Scientist: The target is a thioesterase from Chloroflexota: MGEGKRVVETEVRVRYAETDAQGVVYYANYFVWFEVARMSYLRAIGYDYATLERDGLGFVIAEASCRYQAPAHFDEELVVRTSVGEIRNRSFAFEYEVYNKGSGQLLATGSTVQVFIDEGGKPREIPPKLRAILEGPAL

The starting binder is this nanobody: QLQLVESGGGLVQAGGSLRLSCTASGSTYYMGWFRQGPGKEREFVAVIFWGSGSTYYVDSVKGRFTISRDNAKNTLYLQMNSLKSEDTAVYYCAAGRDIEDFYAYWGKGTRVTVSS

The predicted pose of the binder on its target:
Amino acid sequence: MGEGKRVVETEVRVRYAETDAQGVVYYANYFVWFEVARMSYLRAIGYDYATLERDGLGFVIAEASCRYQAPAHFDEELVVRTSVGEIRNRSFAFEYEVYNKGSGQLLATGSTVQVFIDEGGKPREIPPKLRAILEGPAL
Amino acid sequence: QLQLVESGGGLVQAGGSLRLSCTASGSTYYMGWFRQGPGKEREFVAVIFWGSGSTYYVDSVKGRFTISRDNAKNTLYLQMNSLKSEDTAVYYCAAGRDIEDFYAYWGKGTRVTVSS
Repeated sequence: MGEGKRVVETEVRVRYAETDAQGVVYYANYFVWFEVARMSYLRAIGYDYATLERDGLGFVIAEASCRYQAPAHFDEELVVRTSVGEIRNRSFAFEYEVYNKGSGQLLATGSTVQVFIDEGGKPREIPPKLRAILEGPAL
Repeated sequence: QLQLVESGGGLVQAGGSLRLSCTASGSTYYMGWFRQGPGKEREFVAVIFWGSGSTYYVDSVKGRFTISRDNAKNTLYLQMNSLKSEDTAVYYCAAGRDIEDFYAYWGKGTRVTVSS
């Protein structure tokens, strides 16, 4: 099932502004890290936002979730591992795992669901070239 | 069956503001606004995804219109500012109950007239 699954790793370092009054990363900042990781994934497969703009397509996040396992703290180095989850006709999921780089501890898991929208606001099927890449094995 | 009821249309002077409402009878995955001007085809205006709050607008209304929601009232809004005569149209609320639905549910519309 997960054999040959492409994973793109994105490194982030926790900034002071991302922590709350308890010295722990404020929970919403994980979604910012998911955005960074999603962009890194798309760049890695050659289908970035610039390509989408040239094709007259946008996409929006229809769903986002995060399950917190352990806290992250200021100045920790983290790795976000991003892979493709469920692929539907007009949407697909990214799945995220956030690890402390030094200890290897899993800190959080999450997902986002992307929907492609054309200029007329119409949800569109995933572009065939992108679908082939998303469904294909890791190289 | 999901029912959508628009309200808030009316006559307004160019440069003015108006807020449209659309109440849904049940849960939705996304809701949006379309409009049909005199002698024109129906066109997309804006959409909001109910859970995430993510929005998308047609270029001609960006910066002037704001789509929003009130989860407690199950109500969609369209705040229209800096109205122009070309915004004159019947405005329709539309919704999908699943990510793969394609605006399966529609209201009857509410008329907006922008006078010069």

How does it sit?

Colleague: All structures and outcomes here are computed, so better and worse reflect predictions rather than measured affinities. Numbering runs sequentially along each chain, without an antibody scheme.

The nanobody lies across several target strands and their neighbouring loops. On the strands, its F49, Y56 and I99 cover a hydrophobic patch formed by target V60, A62, V115 and I117, while its Y29, S52 and S54 make hydrogen bonds nearby. Binder D98 and E100 pair with target R88 and R90 in one loop, and binder F44, F102 and Y103 meet another, from G120 to P123.

Scientist: What does S52G do? That serine hydrogen-bonds to the backbone of target I61 and rests against A62.

Colleague: It is predicted to be harmful. The variant has no reliable placement on the target, so its contacts are unknown. Removing the side chain may cost packing and loosen the binder's loop.

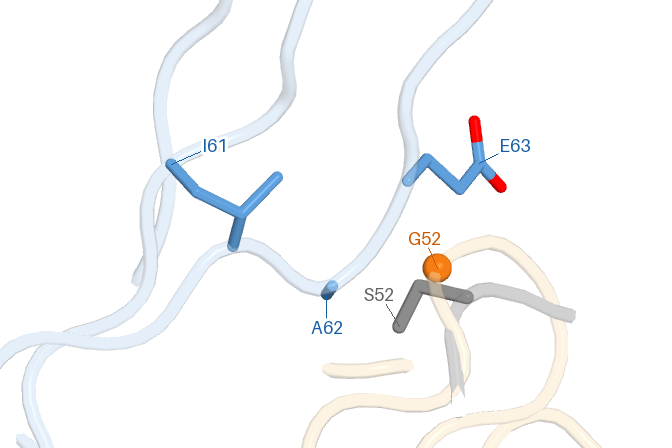
S52G beside target I61, A62 and E63, with the old side chain gray, the new residue orange and the target's residues blue. The close-ups each come from a single predicted structure, whose polar contacts are dashed; a bond that most other predictions lack is treated as absent in the text.

Scientist: And Y30W, where the tyrosine only grazes target P123?

Colleague: That ranks worse than the start, and how it docks is uncertain. The larger indole may not fit the space available.

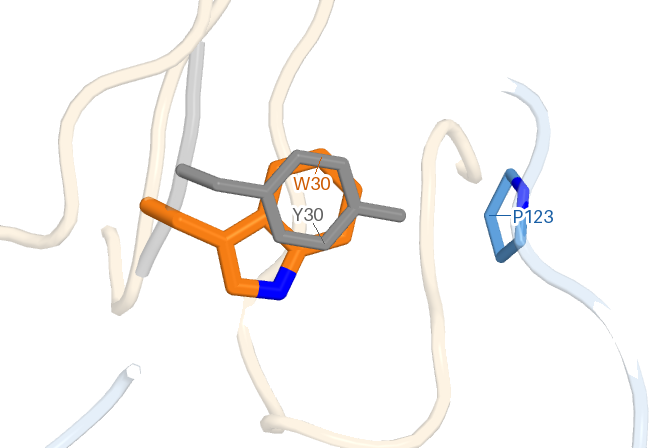
Y30W near target P123.

Scientist: Binder D98 forms a salt bridge with target R88. What happens with D98R?

Colleague: Predicted affinity is lower, with no dependable binding arrangement. The likely cause is that two positive charges now face each other where opposite charges had paired.

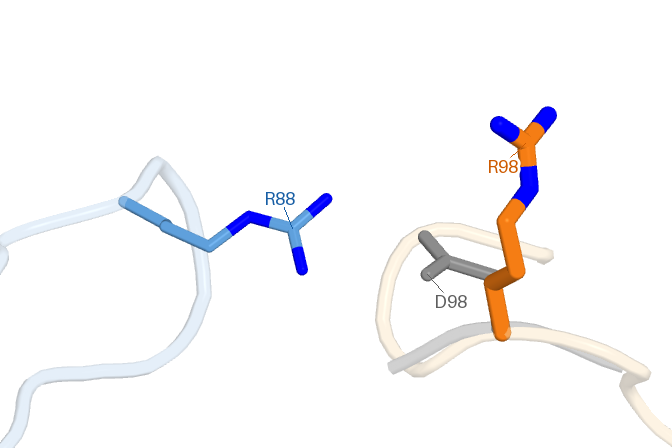
D98R laid onto the earlier design's pose, with target R88.

Scientist: What about Y103H? The tyrosine hydrogen-bonds to the backbone of target G121.

Colleague: This variant ranks worse and cannot be placed with confidence. Histidine can make hydrogen bonds too, but it is shorter and may not reach that backbone.

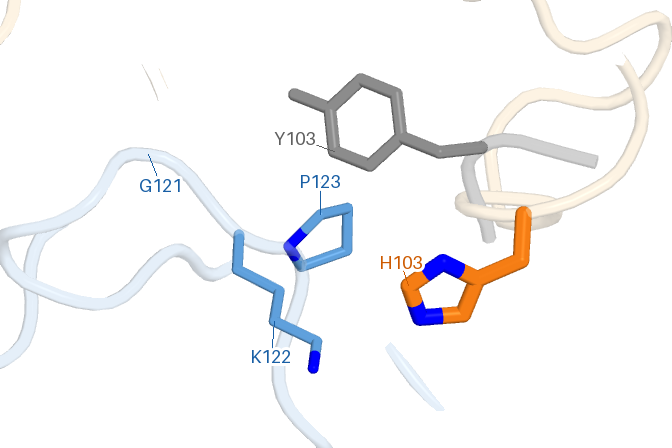
Y103H beside target G121, K122 and P123.

Scientist: Binder Y29 lies against target A62 and E63 and hydrogen-bonds to the latter. How does Y29W fare?

Colleague: The replacement is predicted to be harmful, so the start remains the best design so far. No clear pose emerges, but the wider ring may crowd the target strand.

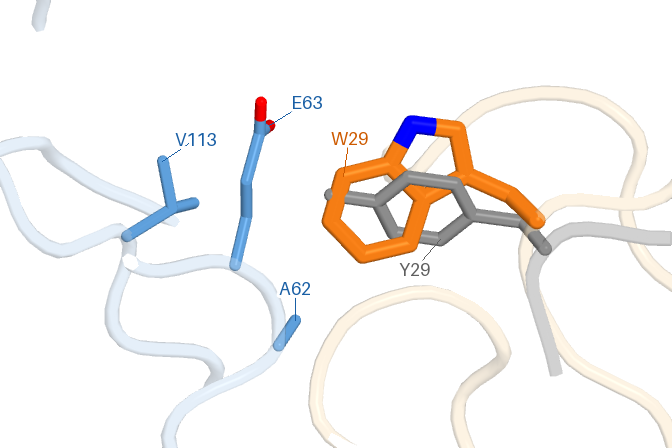
Y29W with target A62, E63 and V113.

Scientist: F102D replaces a ring resting on target K122 and P123 with a short acid. What follows?

Colleague: Predicted affinity is much higher, and this becomes the best design so far. D102 forms salt bridges with target R90 and K122 and still packs against K122. Elsewhere, binder Y56 gains contact with target G58, while binder E100 loses its salt bridge to R90. A carboxylate probably suits the space between two basic side chains better than a phenyl ring does.

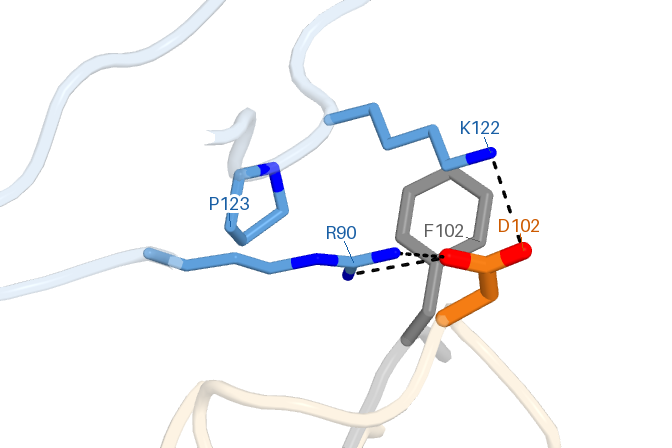
F102D with target R90, K122 and P123.

Scientist: With D102 carried forward, what does F49W do? The phenylalanine sits on target V60, A62, V115 and I117.

Colleague: It ranks far worse, and the complex is no longer reliably modelled. Tryptophan is also hydrophobic, so the trouble is probably its size or shape on this patch.

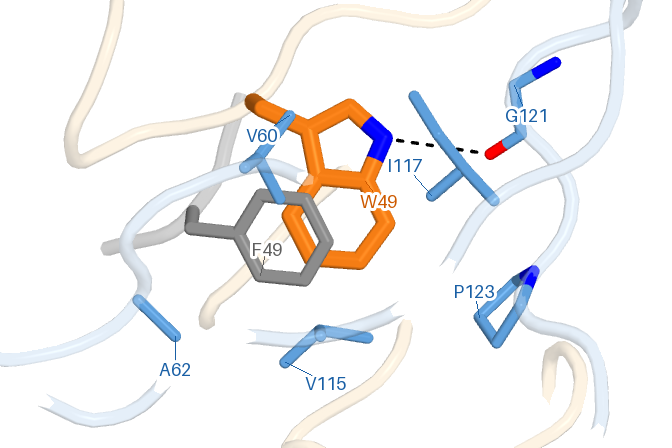
F49W among target V60, A62, V115, I117, G121 and P123.

Scientist: Binder G96 has no consistent contact with the target. What about G96A?

Colleague: It is predicted to be very helpful and joins F102D in the best design so far. The alanine makes no lasting contact either, but binder Y30 and Y103 now pack against target K122, and binder F49 gains contact with target P123 as binder I99 loses it. The effect seems indirect: alanine restricts the backbone more than glycine and may steady the binding loop that follows it.

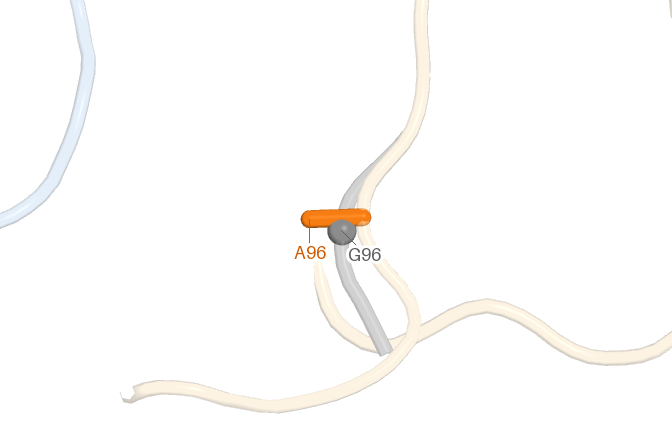
G96A, with no target residue close enough to be drawn.

Scientist: On that background, how does D102G do? The aspartate bridges target R90 and K122.

Colleague: Predicted affinity is much lower. Glycine loses both salt bridges and only brushes K122. This suggests that the acid itself matters, beyond any benefit from removing the phenylalanine.

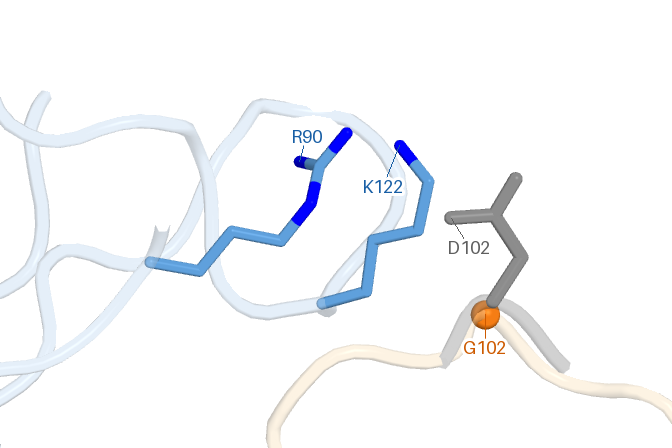
D102G beside target R90 and K122.

Scientist: Binder S52 now hydrogen-bonds to the backbone of target I61 and A62, and packs against A62. What does S52A change?

Colleague: It is predicted to be harmless, ranking about the same, and serine stays. Alanine keeps the A62 packing without the hydrogen bonds, so those bonds appear dispensable in this design.

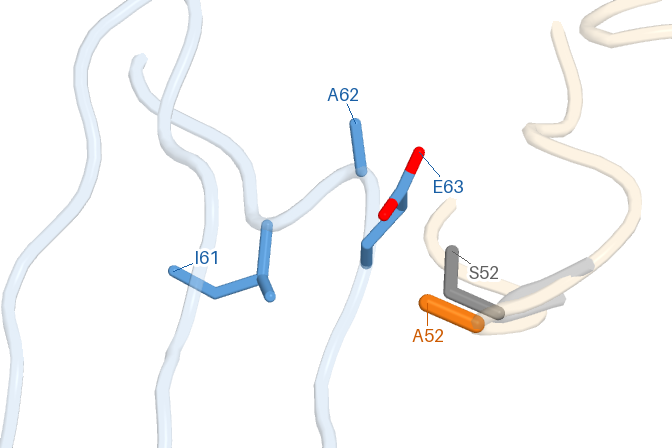
S52A with target I61, A62 and E63.

Scientist: And S52V, replacing that same hydrogen-bonding serine with a branched side chain?

Colleague: Predicted affinity is essentially unchanged, and the replacement is not kept. Valine lies against target A62, although binder Y29 loses its own contact there. A compact side chain touching A62 may be enough. Glycine offers none, though its result comes from the starting background.

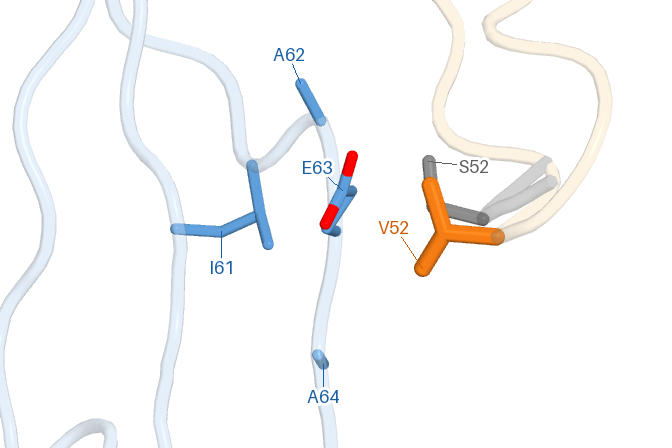
S52V alongside target I61, A62, E63 and A64.

Scientist: How about Y29V? The tyrosine still touches target A62 and hydrogen-bonds to E63.

Colleague: It ranks about level with the best design so far, which keeps its tyrosine. Valine has no persistent target contact, but binder I99 gains packing against target A62, and binder E100 a hydrogen bond to the backbone of target S91. These may offset the loss. Judging across different backgrounds, this position seems to tolerate shrinking better than growing to tryptophan.

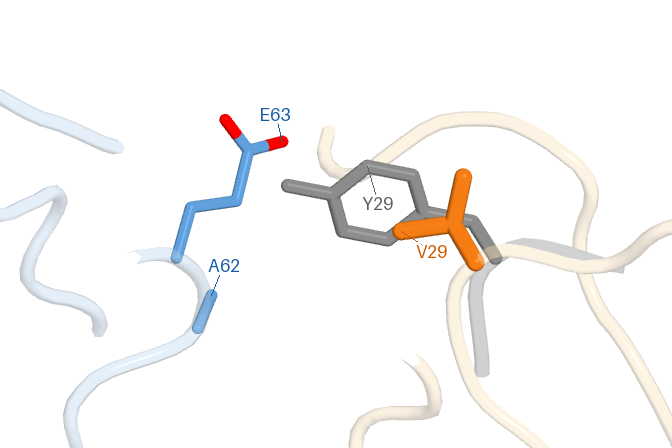
Y29V near target A62 and E63.

Scientist: Binder F49 now covers target P123 as well as V60, A62, V115 and I117. What comes of F49H?

Colleague: That is predicted to be very harmful and leaves no trustworthy pose. A polar imidazole is probably a poor partner for these nonpolar residues. Together with F49W, it suggests that the patch selects for both shape and hydrophobicity.

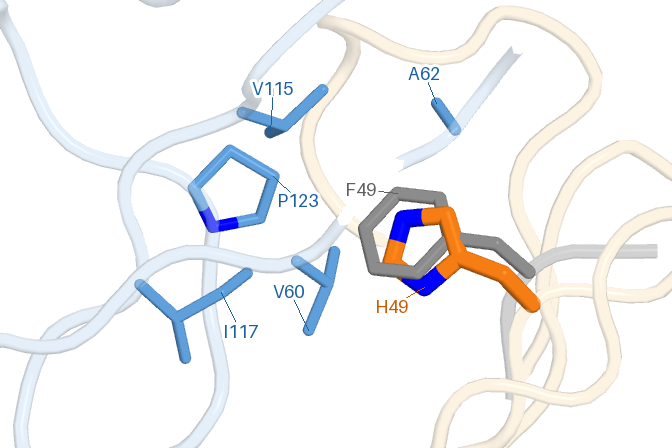
F49H among target V60, A62, V115, I117 and P123.

Scientist: What does S52R do, at the serine bonded to the backbone of target I61 and A62?

Colleague: The variant ranks far worse. Arginine gives up the serine's contacts and reaches target F31 instead, while binder Y29 comes away from target A62. Valine loses the same hydrogen bonds and Y29 contact without penalty, so arginine's length or charge is the likelier cause.

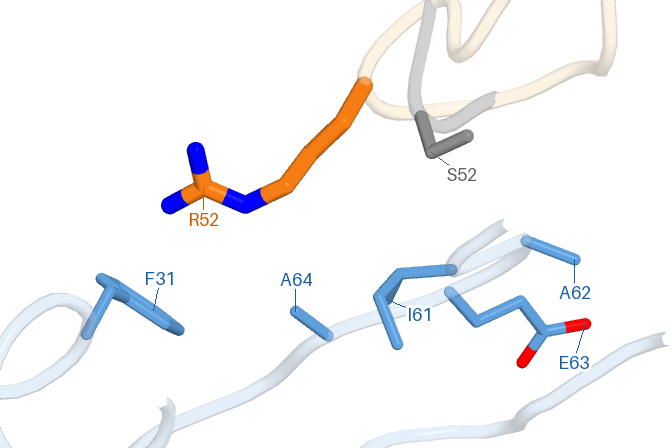
S52R with target F31, I61, A62, E63 and A64.

Scientist: Binder Y30 now rests against target K122 and P123. What about Y30M?

Colleague: Predicted affinity is much lower. Methionine keeps only the P123 contact, and packing is also lost between binder F49 and target P123, binder D102 and target K122, and binder Y103 and target G121. The tyrosine ring may brace its neighbours against this loop in a way that neither flexible methionine nor bulkier tryptophan can.

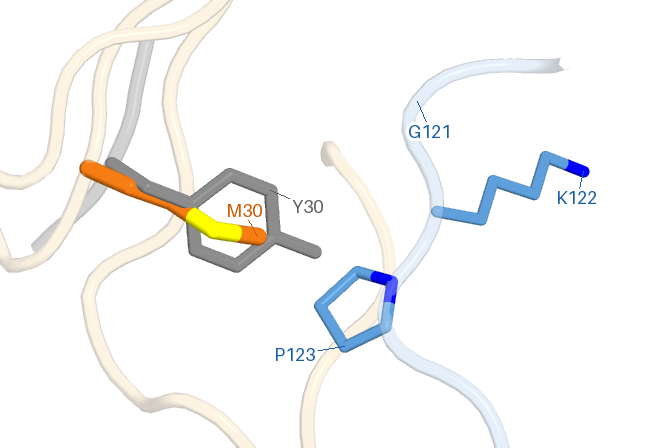
Y30M beside target G121, K122 and P123.

Scientist: Which design ranks best overall?

Colleague: The one carrying G96A and F102D, which ranks far better than the start and has a confidently predicted interface. Its sequence is: QLQLVESGGGLVQAGGSLRLSCTASGSTYYMGWFRQGPGKEREFVAVIFWGSGSTYYVDSVKGRFTISRDNAKNTLYLQMNSLKSEDTAVYYCAAARDIEDDYAYWGKGTRVTVSS

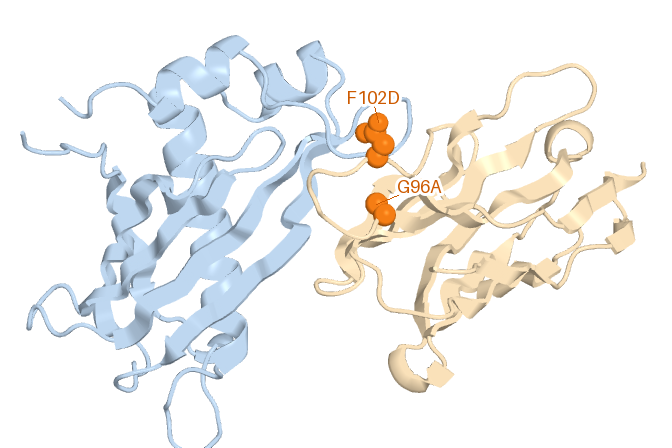
The whole final complex, with the target pale blue, the binder pale orange and the side chains changed by G96A and F102D as orange spheres.

Scientist: So what does this target want from a binder?

Colleague: The predictions favor phenylalanine at binder position 49 for the hydrophobic patch, and aspartates at 98 and 102 facing target R88, R90 and K122. They favor tyrosines at binder positions 30 and 103 against the target's G121 to P123 loop, and alanine over glycine at binder position 96, probably as support from within.

Binder position 52 accepts serine, alanine or valine, and position 29 accepts tyrosine or valine, so not every hydrogen bond is essential. The predictions disfavor tryptophan at 29, 30 or 49, histidine at 49 or 103, methionine at 30, arginine at 52 or 98, and glycine at 52 or 102.